Scientist: The target is succinoglycan biosynthesis protein ExoI, from Stappiaceae.

Target sequence: MSVRGVTRILIAAAMVAGTALPSSAAGRVRVVDGDTIHIGSEKYRLFGIDAPESGQKCIDIDLRTWDCGHAATESLKHIIGNRPPKCDNRGTDRYGRVLTECFMPGDHLSINERMVRDGAAWAYVRYSKKYVEAERKAKNERIGVWVAPNMPPWEWRKRKSK

Starting binder: MDEEERREEYRRMFEEIFERLRRKVREASPEERERLIERYRRFLELYGLLMPDPPSPEEFLRQLRER

The two are predicted to dock like this:
């Protein structure tokens, strides 16, 4: 069936009803990988979590591989969307990145905690136990990287550094 | 939660995966069975260090006959 006003049938059409493009703040946020973002010229590392590395492969319950590094990046992009997060400063790592906990407007859970709770990252207990409970919930639900006993990123990095 | 507890949790998850895999291999066509065993072999090459004493592909096939 051909529908005149096809632009009306799209949810995007409703969202485009007279609104300007997303603010420049949304265009300034770049998701680099599952635990790294850039806001303007500042490089941020999500404190207390460790996401699968770019190129990291995981397995599912049938032992098939899936691109969990890419999935983690996409999860973080989805959480941020077009809205700027608010991020604190918890110091700087040896690579010059600002260690941070970030929140989306109106959210009581940090982006850091959401990534762990969604099974898109591990709680990095070497640096903080803050997200251990979120990790347990993800494990119990068998979601994301917890669909199977997947290699944590710190172990993956050891194998890749060889 | 420490490394010992993580290792025990992984052991439970692997046992569930192995039981599922055994069932699938038993019901699989010869071609599907070959693919599944090859997938298991590749998995061992990447993840074997995370498992305490994983069965070899040959041992895994032998265990299927014992069910």
């Amino acid at each position: 069936m051909s529908v005149r006003g096809v632009t009306r049938i799209l949810i995007a059409a409703a969202m485009v009803a007279g609104t300007a493009l997303p603010s420049s703040a949304a265009g300034r946020v770049r998701v680099v990988d599952g635990d790294t973002i850039h806001i303007g010229s500042e490089k941020y590392r999500l404190f207390g979590i460790d996401a699968p590395e770019s190129g990291q492969k995981c397995i599912d319950i049938d032992l098939r591989t899936w691109d969990c590094g890419h999935a983690a990046t996409e999860s973080l992009k989805h959480i941020i969307g077009n809205r700027p997060p608010k991020c604190d400063n918890r110091g700087t790592d040896r690579y010059g990145r600002v260690l941070t906990e970030c929140f989306m407007p109106g959210d009581h859970l940090s982006i850091n905690e959401r990534m762990v709770r969604d099974g898109a990252a591990w709680a990095y207990v070497r640096y903080s136990k803050k997200y251990v409970e979120a990790e347990r919930k993800a494990k119990n639900e068998r979601i994301g990287v917890w669909v199977a006993p997947n290699m944590p990123p710190w172990e993956w990095r050891k194998r890749k550094s060889k | 939660m420490d490394e010992e507890e993580r290792r025990e949790e992984y052991r439970r998850m692997f046992e569930e995966i192995f039981e599922r895999l055994r069932r699938k291999v038993r019901e699989a066509s010869p071609e599907e069975r070959e693919r599944l065993i090859e997938r298991y072999r590749r998995f061992l090459e990447l993840y074997g260090l995370l498992m305490p004493d994983p069965p070899s592909p040959e041992e895994f096939l032998r265990q299927l006959r014992e069910r």

All structures and outcomes here are computed, and no experiment backs these judgments of interface quality.

What happens with I17F and R20K together?

Colleague: Binder Ile17 rests against target Ile61, Leu63, Ala148 and Pro149, while binder Arg20 touches Ile61 and forms a salt bridge with target Asp62. The pair is computed to be unfavorable, so the starting binder remains the reference, the design each candidate is built on and compared with. Phe17 adds target Ile59, but Lys20 loses the bridge and lies near target Arg142. Charge repulsion may contribute, though neither substitution is isolated.

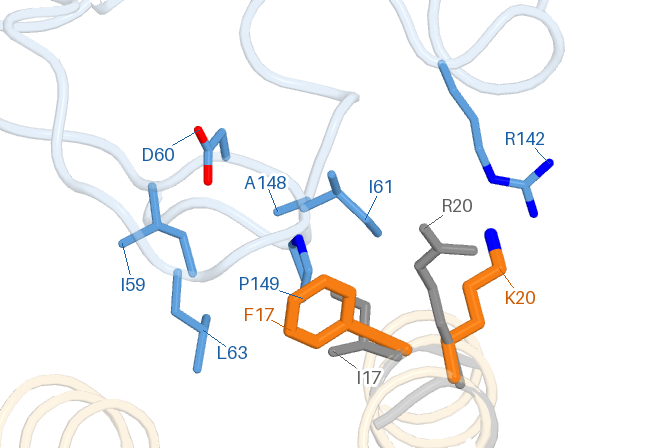
I17F and R20K near target Ile59, Ile61 and Arg142, with the old binder laid onto the new pose, old side chains gray, new ones orange and target residues blue. Throughout, dashed lines are the polar contacts of just the one model drawn; some don't hold up in repeat predictions, and the text doesn't count them.

Scientist: What about M13I?

Colleague: Binder Met13 lies against target Arg142, Ala148 and Pro149. The substitution is predicted to be harmful and is dropped. Isoleucine touches the same residues, so the contacts don't explain why.

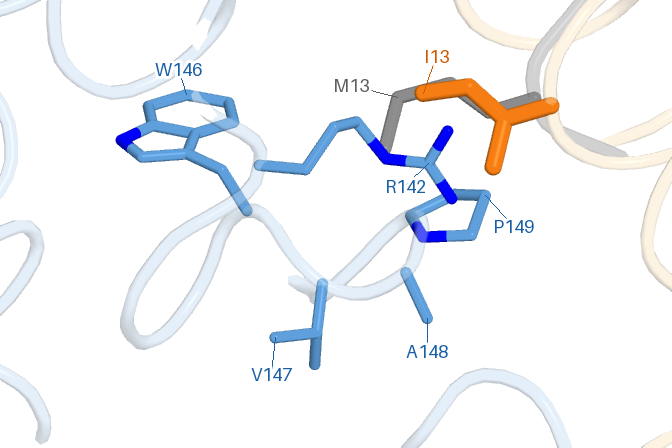
M13I beside target Arg142, Ala148 and Pro149.

Scientist: And M13I combined with R33E?

Colleague: Met13 has those same partners, and binder Arg33 has no lasting contact with the target. This candidate is computed to be favorable and becomes the reference. Ile13 touches target Arg142, Trp146 and Ala148, while Glu33 stays out of contact. Binder Leu21 gains target Leu63 and binder Phe43 gains target Pro149, though binder Ile17 loses both. Since M13I alone is unfavorable, R33E appears to make the difference, perhaps indirectly through the binder's charge balance.

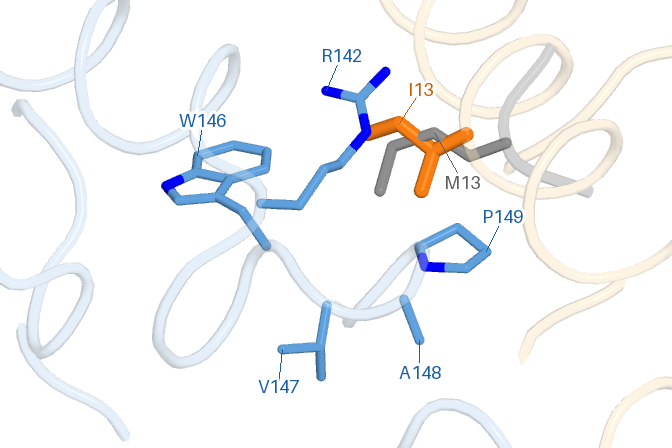
M13I beside target Arg142, Trp146 and Ala148.

Scientist: How do R39Y and L46Q fare?

Colleague: Binder Arg39 hydrogen-bonds to the backbone of target Asp62 and leans on target Leu63 and Arg64. Binder Leu46 makes a backbone hydrogen bond to target Arg159. The pair is predicted to be severely damaging and is discarded. No reliable binding arrangement emerges, leaving no new contacts to interpret.

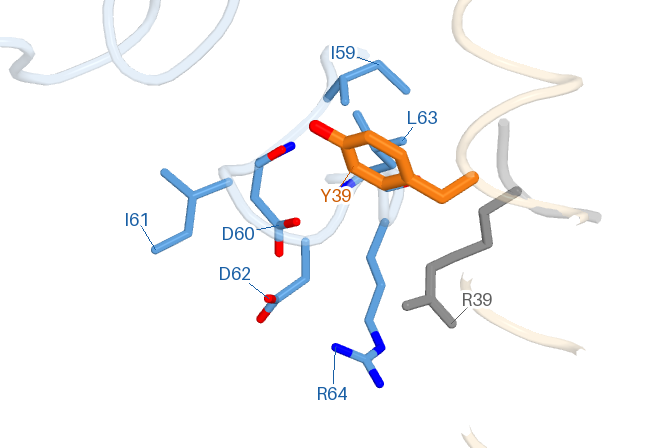
R39Y near target Asp62, Leu63 and Arg64, with the variant laid onto the earlier design's pose.

Scientist: What does R39A do?

Colleague: It removes that same arginine, which bonds to target Asp62 but also sits near the positive target Arg64. The candidate is expected to be a weaker binder, so the reference stands. Ala39 keeps only target Leu63. Although binder Arg35 takes over the backbone bond and binder Glu32 pairs with Arg64, they apparently cannot replace Arg39's combination of packing and hydrogen bonding.

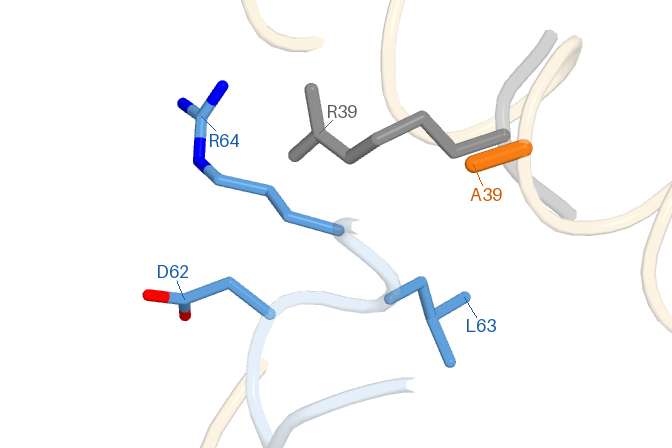
R39A beside target Asp62, Leu63 and Arg64.

Scientist: What about Y47N?

Colleague: Binder Tyr47 hydrogen-bonds to the backbone of target Lys57 and touches target Ile59 and Met151. The substitution is predicted to be advantageous and joins the reference. Asn47 instead hydrogen-bonds to target Asn150 and the backbone of target Pro149, while binder Ile13 and Leu50 gain contact with that proline. The short amide probably suits this loop's polar groups and lets its neighbors settle closer.

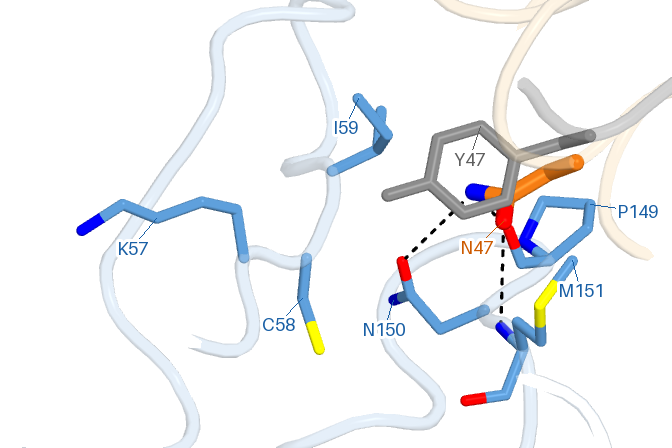
Y47N among target Lys57, Pro149, Asn150 and Met151.

Scientist: And R39H with F43V?

Colleague: Binder Arg39 holds the target stretch from Asp62 to Arg64, and binder Phe43 covers target Ile59, Leu63 and Pro149. Together they are replaced in a candidate computed to be strongly unfavorable, which is set aside. His39 keeps the packing but loses the hydrogen bond, and Val43 no longer reaches Pro149. Both may be too short, but their effects can't be separated.

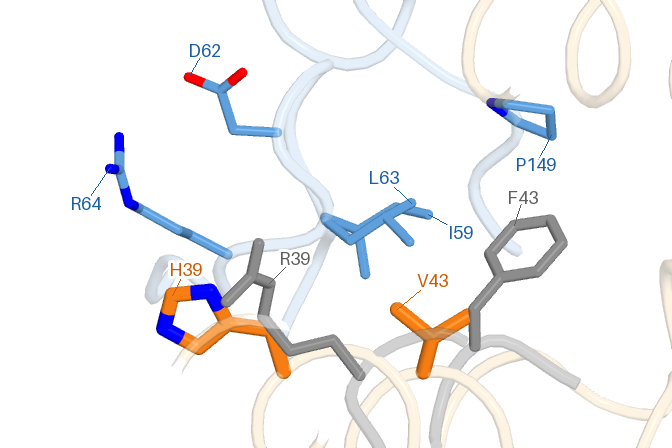
R39H and F43V near target Ile59, Asp62, Leu63 and Pro149.

Scientist: How does I13Q turn out?

Colleague: Binder Ile13 now sits against target Arg142, Ala148 and Pro149. Glutamine is predicted to be very harmful, so isoleucine stays. Gln13 retains only Pro149, and binder Tyr10 loses both target Trp146 and its bond to the target Asn150 backbone. A polar amide probably fits this largely nonpolar patch poorly.

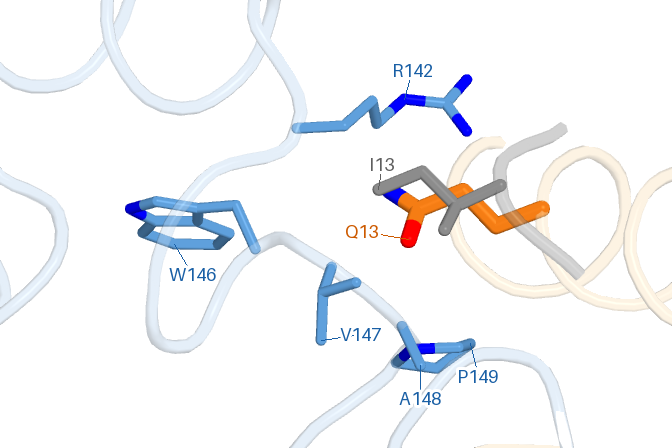
I13Q near target Trp146, Ala148 and Pro149.

Scientist: What about E16I with R39A?

Colleague: Binder Glu16 forms a salt bridge with target Arg142, and binder Arg39 bonds to the target Asp62 backbone. This candidate is expected to be a weaker binder and isn't kept. Ile16 touches Arg142 without pairing its charge, and Ala39 again touches only target Leu63. Because R39A is unfavorable alone in the earlier reference, the cost of losing the bridge is uncertain.

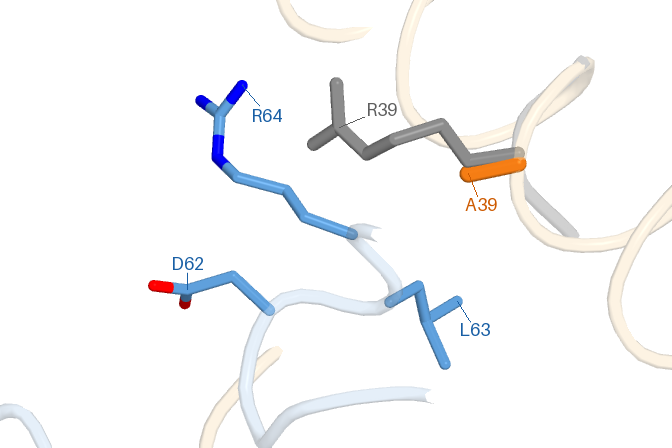
R39A near target Asp62, Leu63 and Arg64.

Scientist: And I13M with N47E?

Colleague: Binder Ile13 occupies the patch around target Ala148, and binder Asn47 bonds to target Pro149 and Asn150. The combination is computed to be unfavorable, leaving the reference unchanged. Met13 adds target Trp146, while Glu47 touches Asn150 and bonds to the target Met151 backbone. Losing asparagine's hydrogen bonds may matter, though methionine could contribute too.

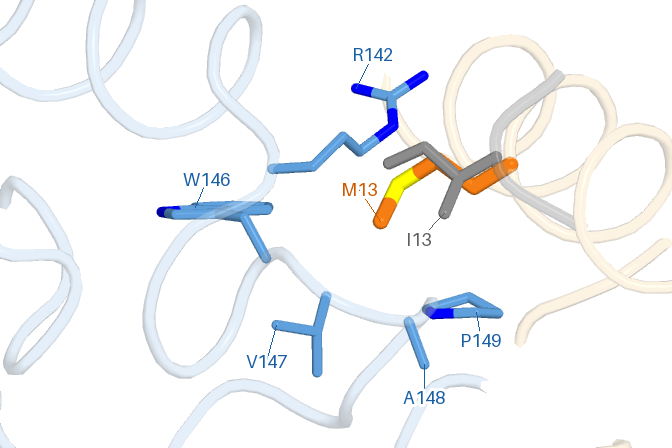
I13M beside target Arg142, Trp146 and Pro149.

Scientist: What do R20I and L50R do?

Colleague: Binder Arg20 touches target Ile61 and pairs with target Asp62, while binder Leu50 lies across target Pro149, Asn150 and Met151. The pair is predicted to be highly damaging and is rejected. Ile20 keeps only Ile61, Arg50 finds no stable partner, and the binder shifts position. Losing a salt bridge on one helix and nonpolar packing on the other plausibly loosens its hold.

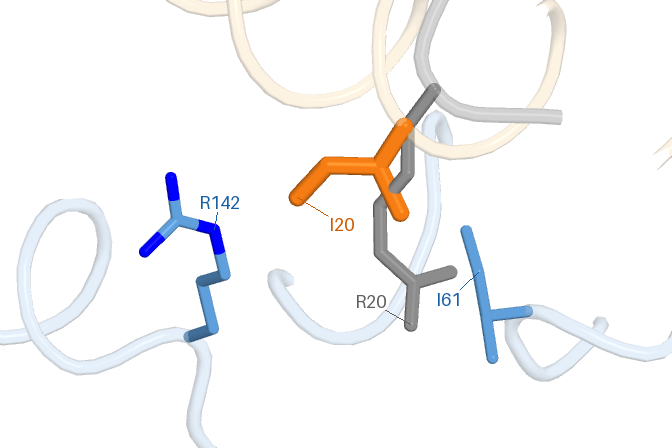
R20I near target Ile61 and Arg142, with the old binder laid onto the new pose.

Scientist: How about I13F?

Colleague: Binder Ile13 still touches target Arg142, Ala148 and Pro149. With phenylalanine, the candidate is expected to be a much weaker binder and is dropped. The ring adds target Trp146, but binder Tyr10 loses that residue and binder Phe43 loses Pro149. Its bulk may displace other parts of the interface.

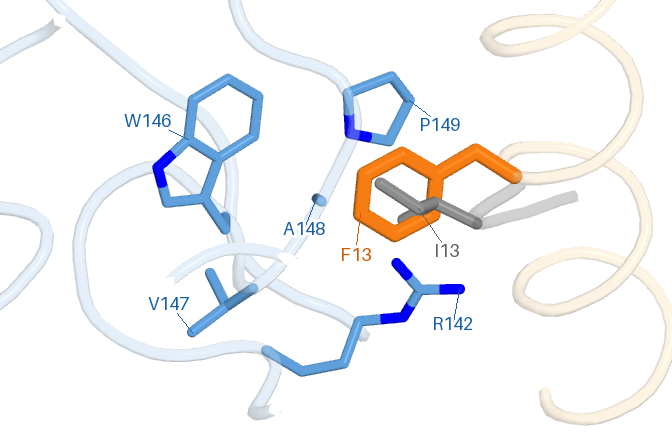
I13F among target Arg142, Trp146 and Pro149.

Scientist: And F14Q?

Colleague: Binder Phe14 only grazes target Pro149. The substitution is computed to be strongly unfavorable and isn't adopted. Gln14 also just brushes the proline, but binder Glu45 and Leu46 lose their backbone bonds to target Arg159, and binder Glu9 switches its salt bridge from target Lys139 to Arg142. The ring may support the packing of the binder's own helices.

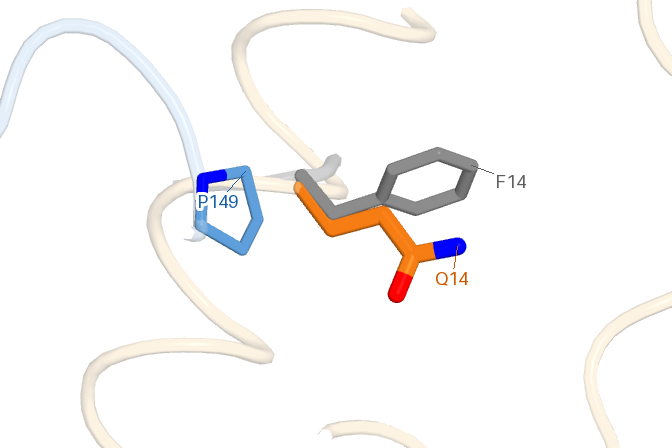
F14Q near target Pro149.

Scientist: What happens with L36Q?

Colleague: Binder Leu36 makes only glancing contact with target Asp62 and Leu63. Glutamine here is predicted to be very harmful, so leucine remains. Gln36 skims Asp62, while binder Arg39 loses its bond to that residue and binder Leu46 loses its bond to target Arg159. Leucine probably helps position the second helix through nonpolar packing.

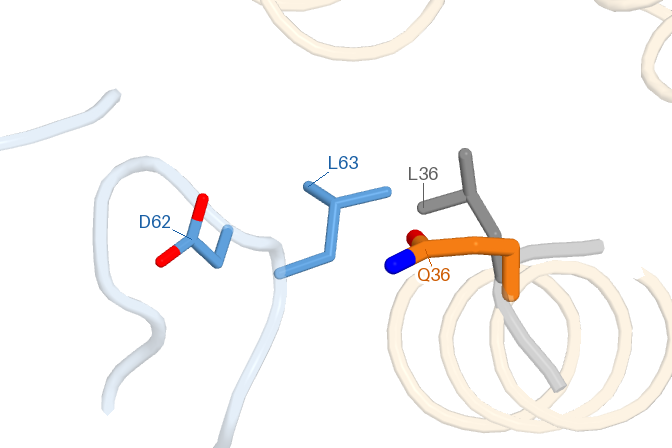
L36Q near target Asp62 and Leu63.

Scientist: What about L21F?

Colleague: Binder Leu21 rests on target Leu63. The substitution is predicted to be damaging and is left out. Phe21 keeps that contact, but binder Glu9 loses target Lys139 and binder Ile13 loses target Arg142. Despite added packing nearby, the larger ring may nudge the first helix out of place.

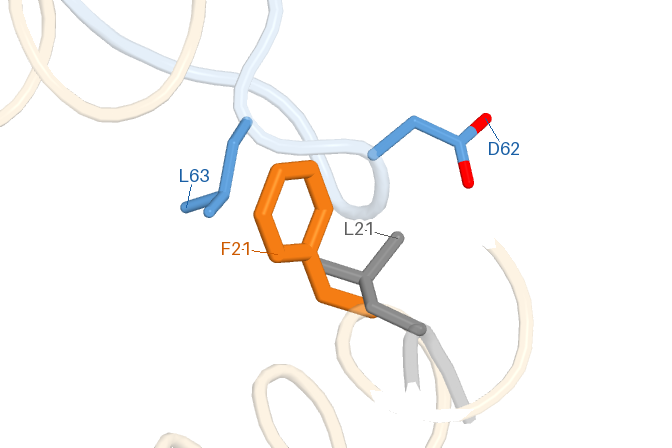
L21F near target Asp62 and Leu63, with the old binder laid onto the new pose.

Scientist: And F14Y?

Colleague: Binder Phe14 sits at the edge of target Pro149. Tyrosine is predicted to be tolerated, with no clear gain, so the reference keeps phenylalanine. Tyr14 touches target Ala148 and Pro149 and bonds to the proline's backbone, while binder Glu9 and Tyr10 lose target Lys139 and Trp146, respectively. These changes may cancel, with the retained ring preserving the support that glutamine lacks.

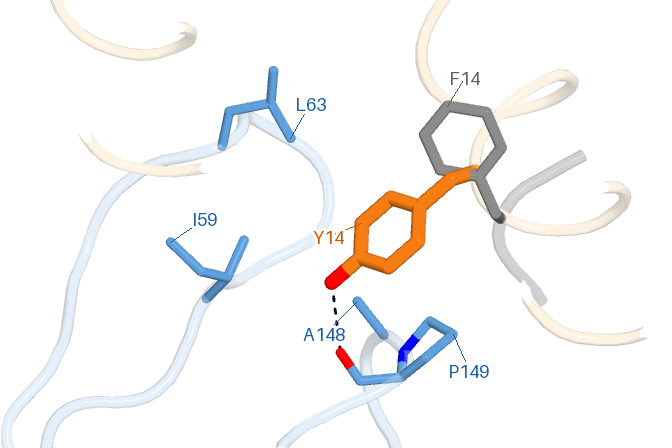
F14Y beside target Ala148 and Pro149.

Scientist: Which design comes out best overall?

Colleague: The one carrying M13I, R33E and Y47N. It is expected to be a much stronger binder than the start, and its interface is confidently predicted.

Final sequence: MDEEERREEYRRIFEEIFERLRRKVREASPEEEERLIERYRRFLELNGLLMPDPPSPEEFLRQLRER

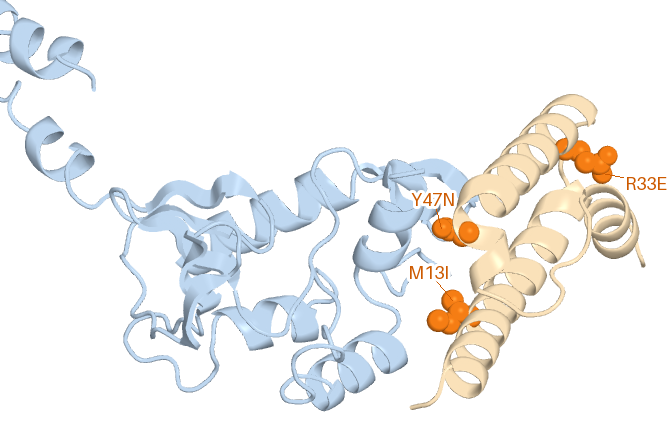
The final complex, with the target pale blue, the binder pale orange and the side chains changed by M13I, R33E and Y47N as orange spheres.

Scientist: What does this target want from a binder?

Colleague: The predictions favor nonpolar packing on two target patches, edged with polar bonds. Around target Pro149, they favor binder Tyr10, a medium-sized nonpolar residue at 13, a short amide at 47 and Leu50. Around target Ile61 to Leu63, they favor aliphatic side chains at binder positions 17 and 21 and a long hydrogen-bond donor, arginine, at 39. Binder Phe43 spans both patches.

The best design also pairs binder Glu9 and Glu16 with target Lys139 and Arg142, and binder Arg20 and Lys24 with target Asp62. Support for those bridges, and for binder positions 10, 17, 43 and 50, comes only from modelled contacts or combined substitutions.

Behind the interface, the predictions favor an aromatic ring at binder position 14, leucine at 36 and, alongside Ile13, glutamate at 33. They argue against glutamine at 13, 14 or 36, phenylalanine at 13 or 21, and shortening Arg39.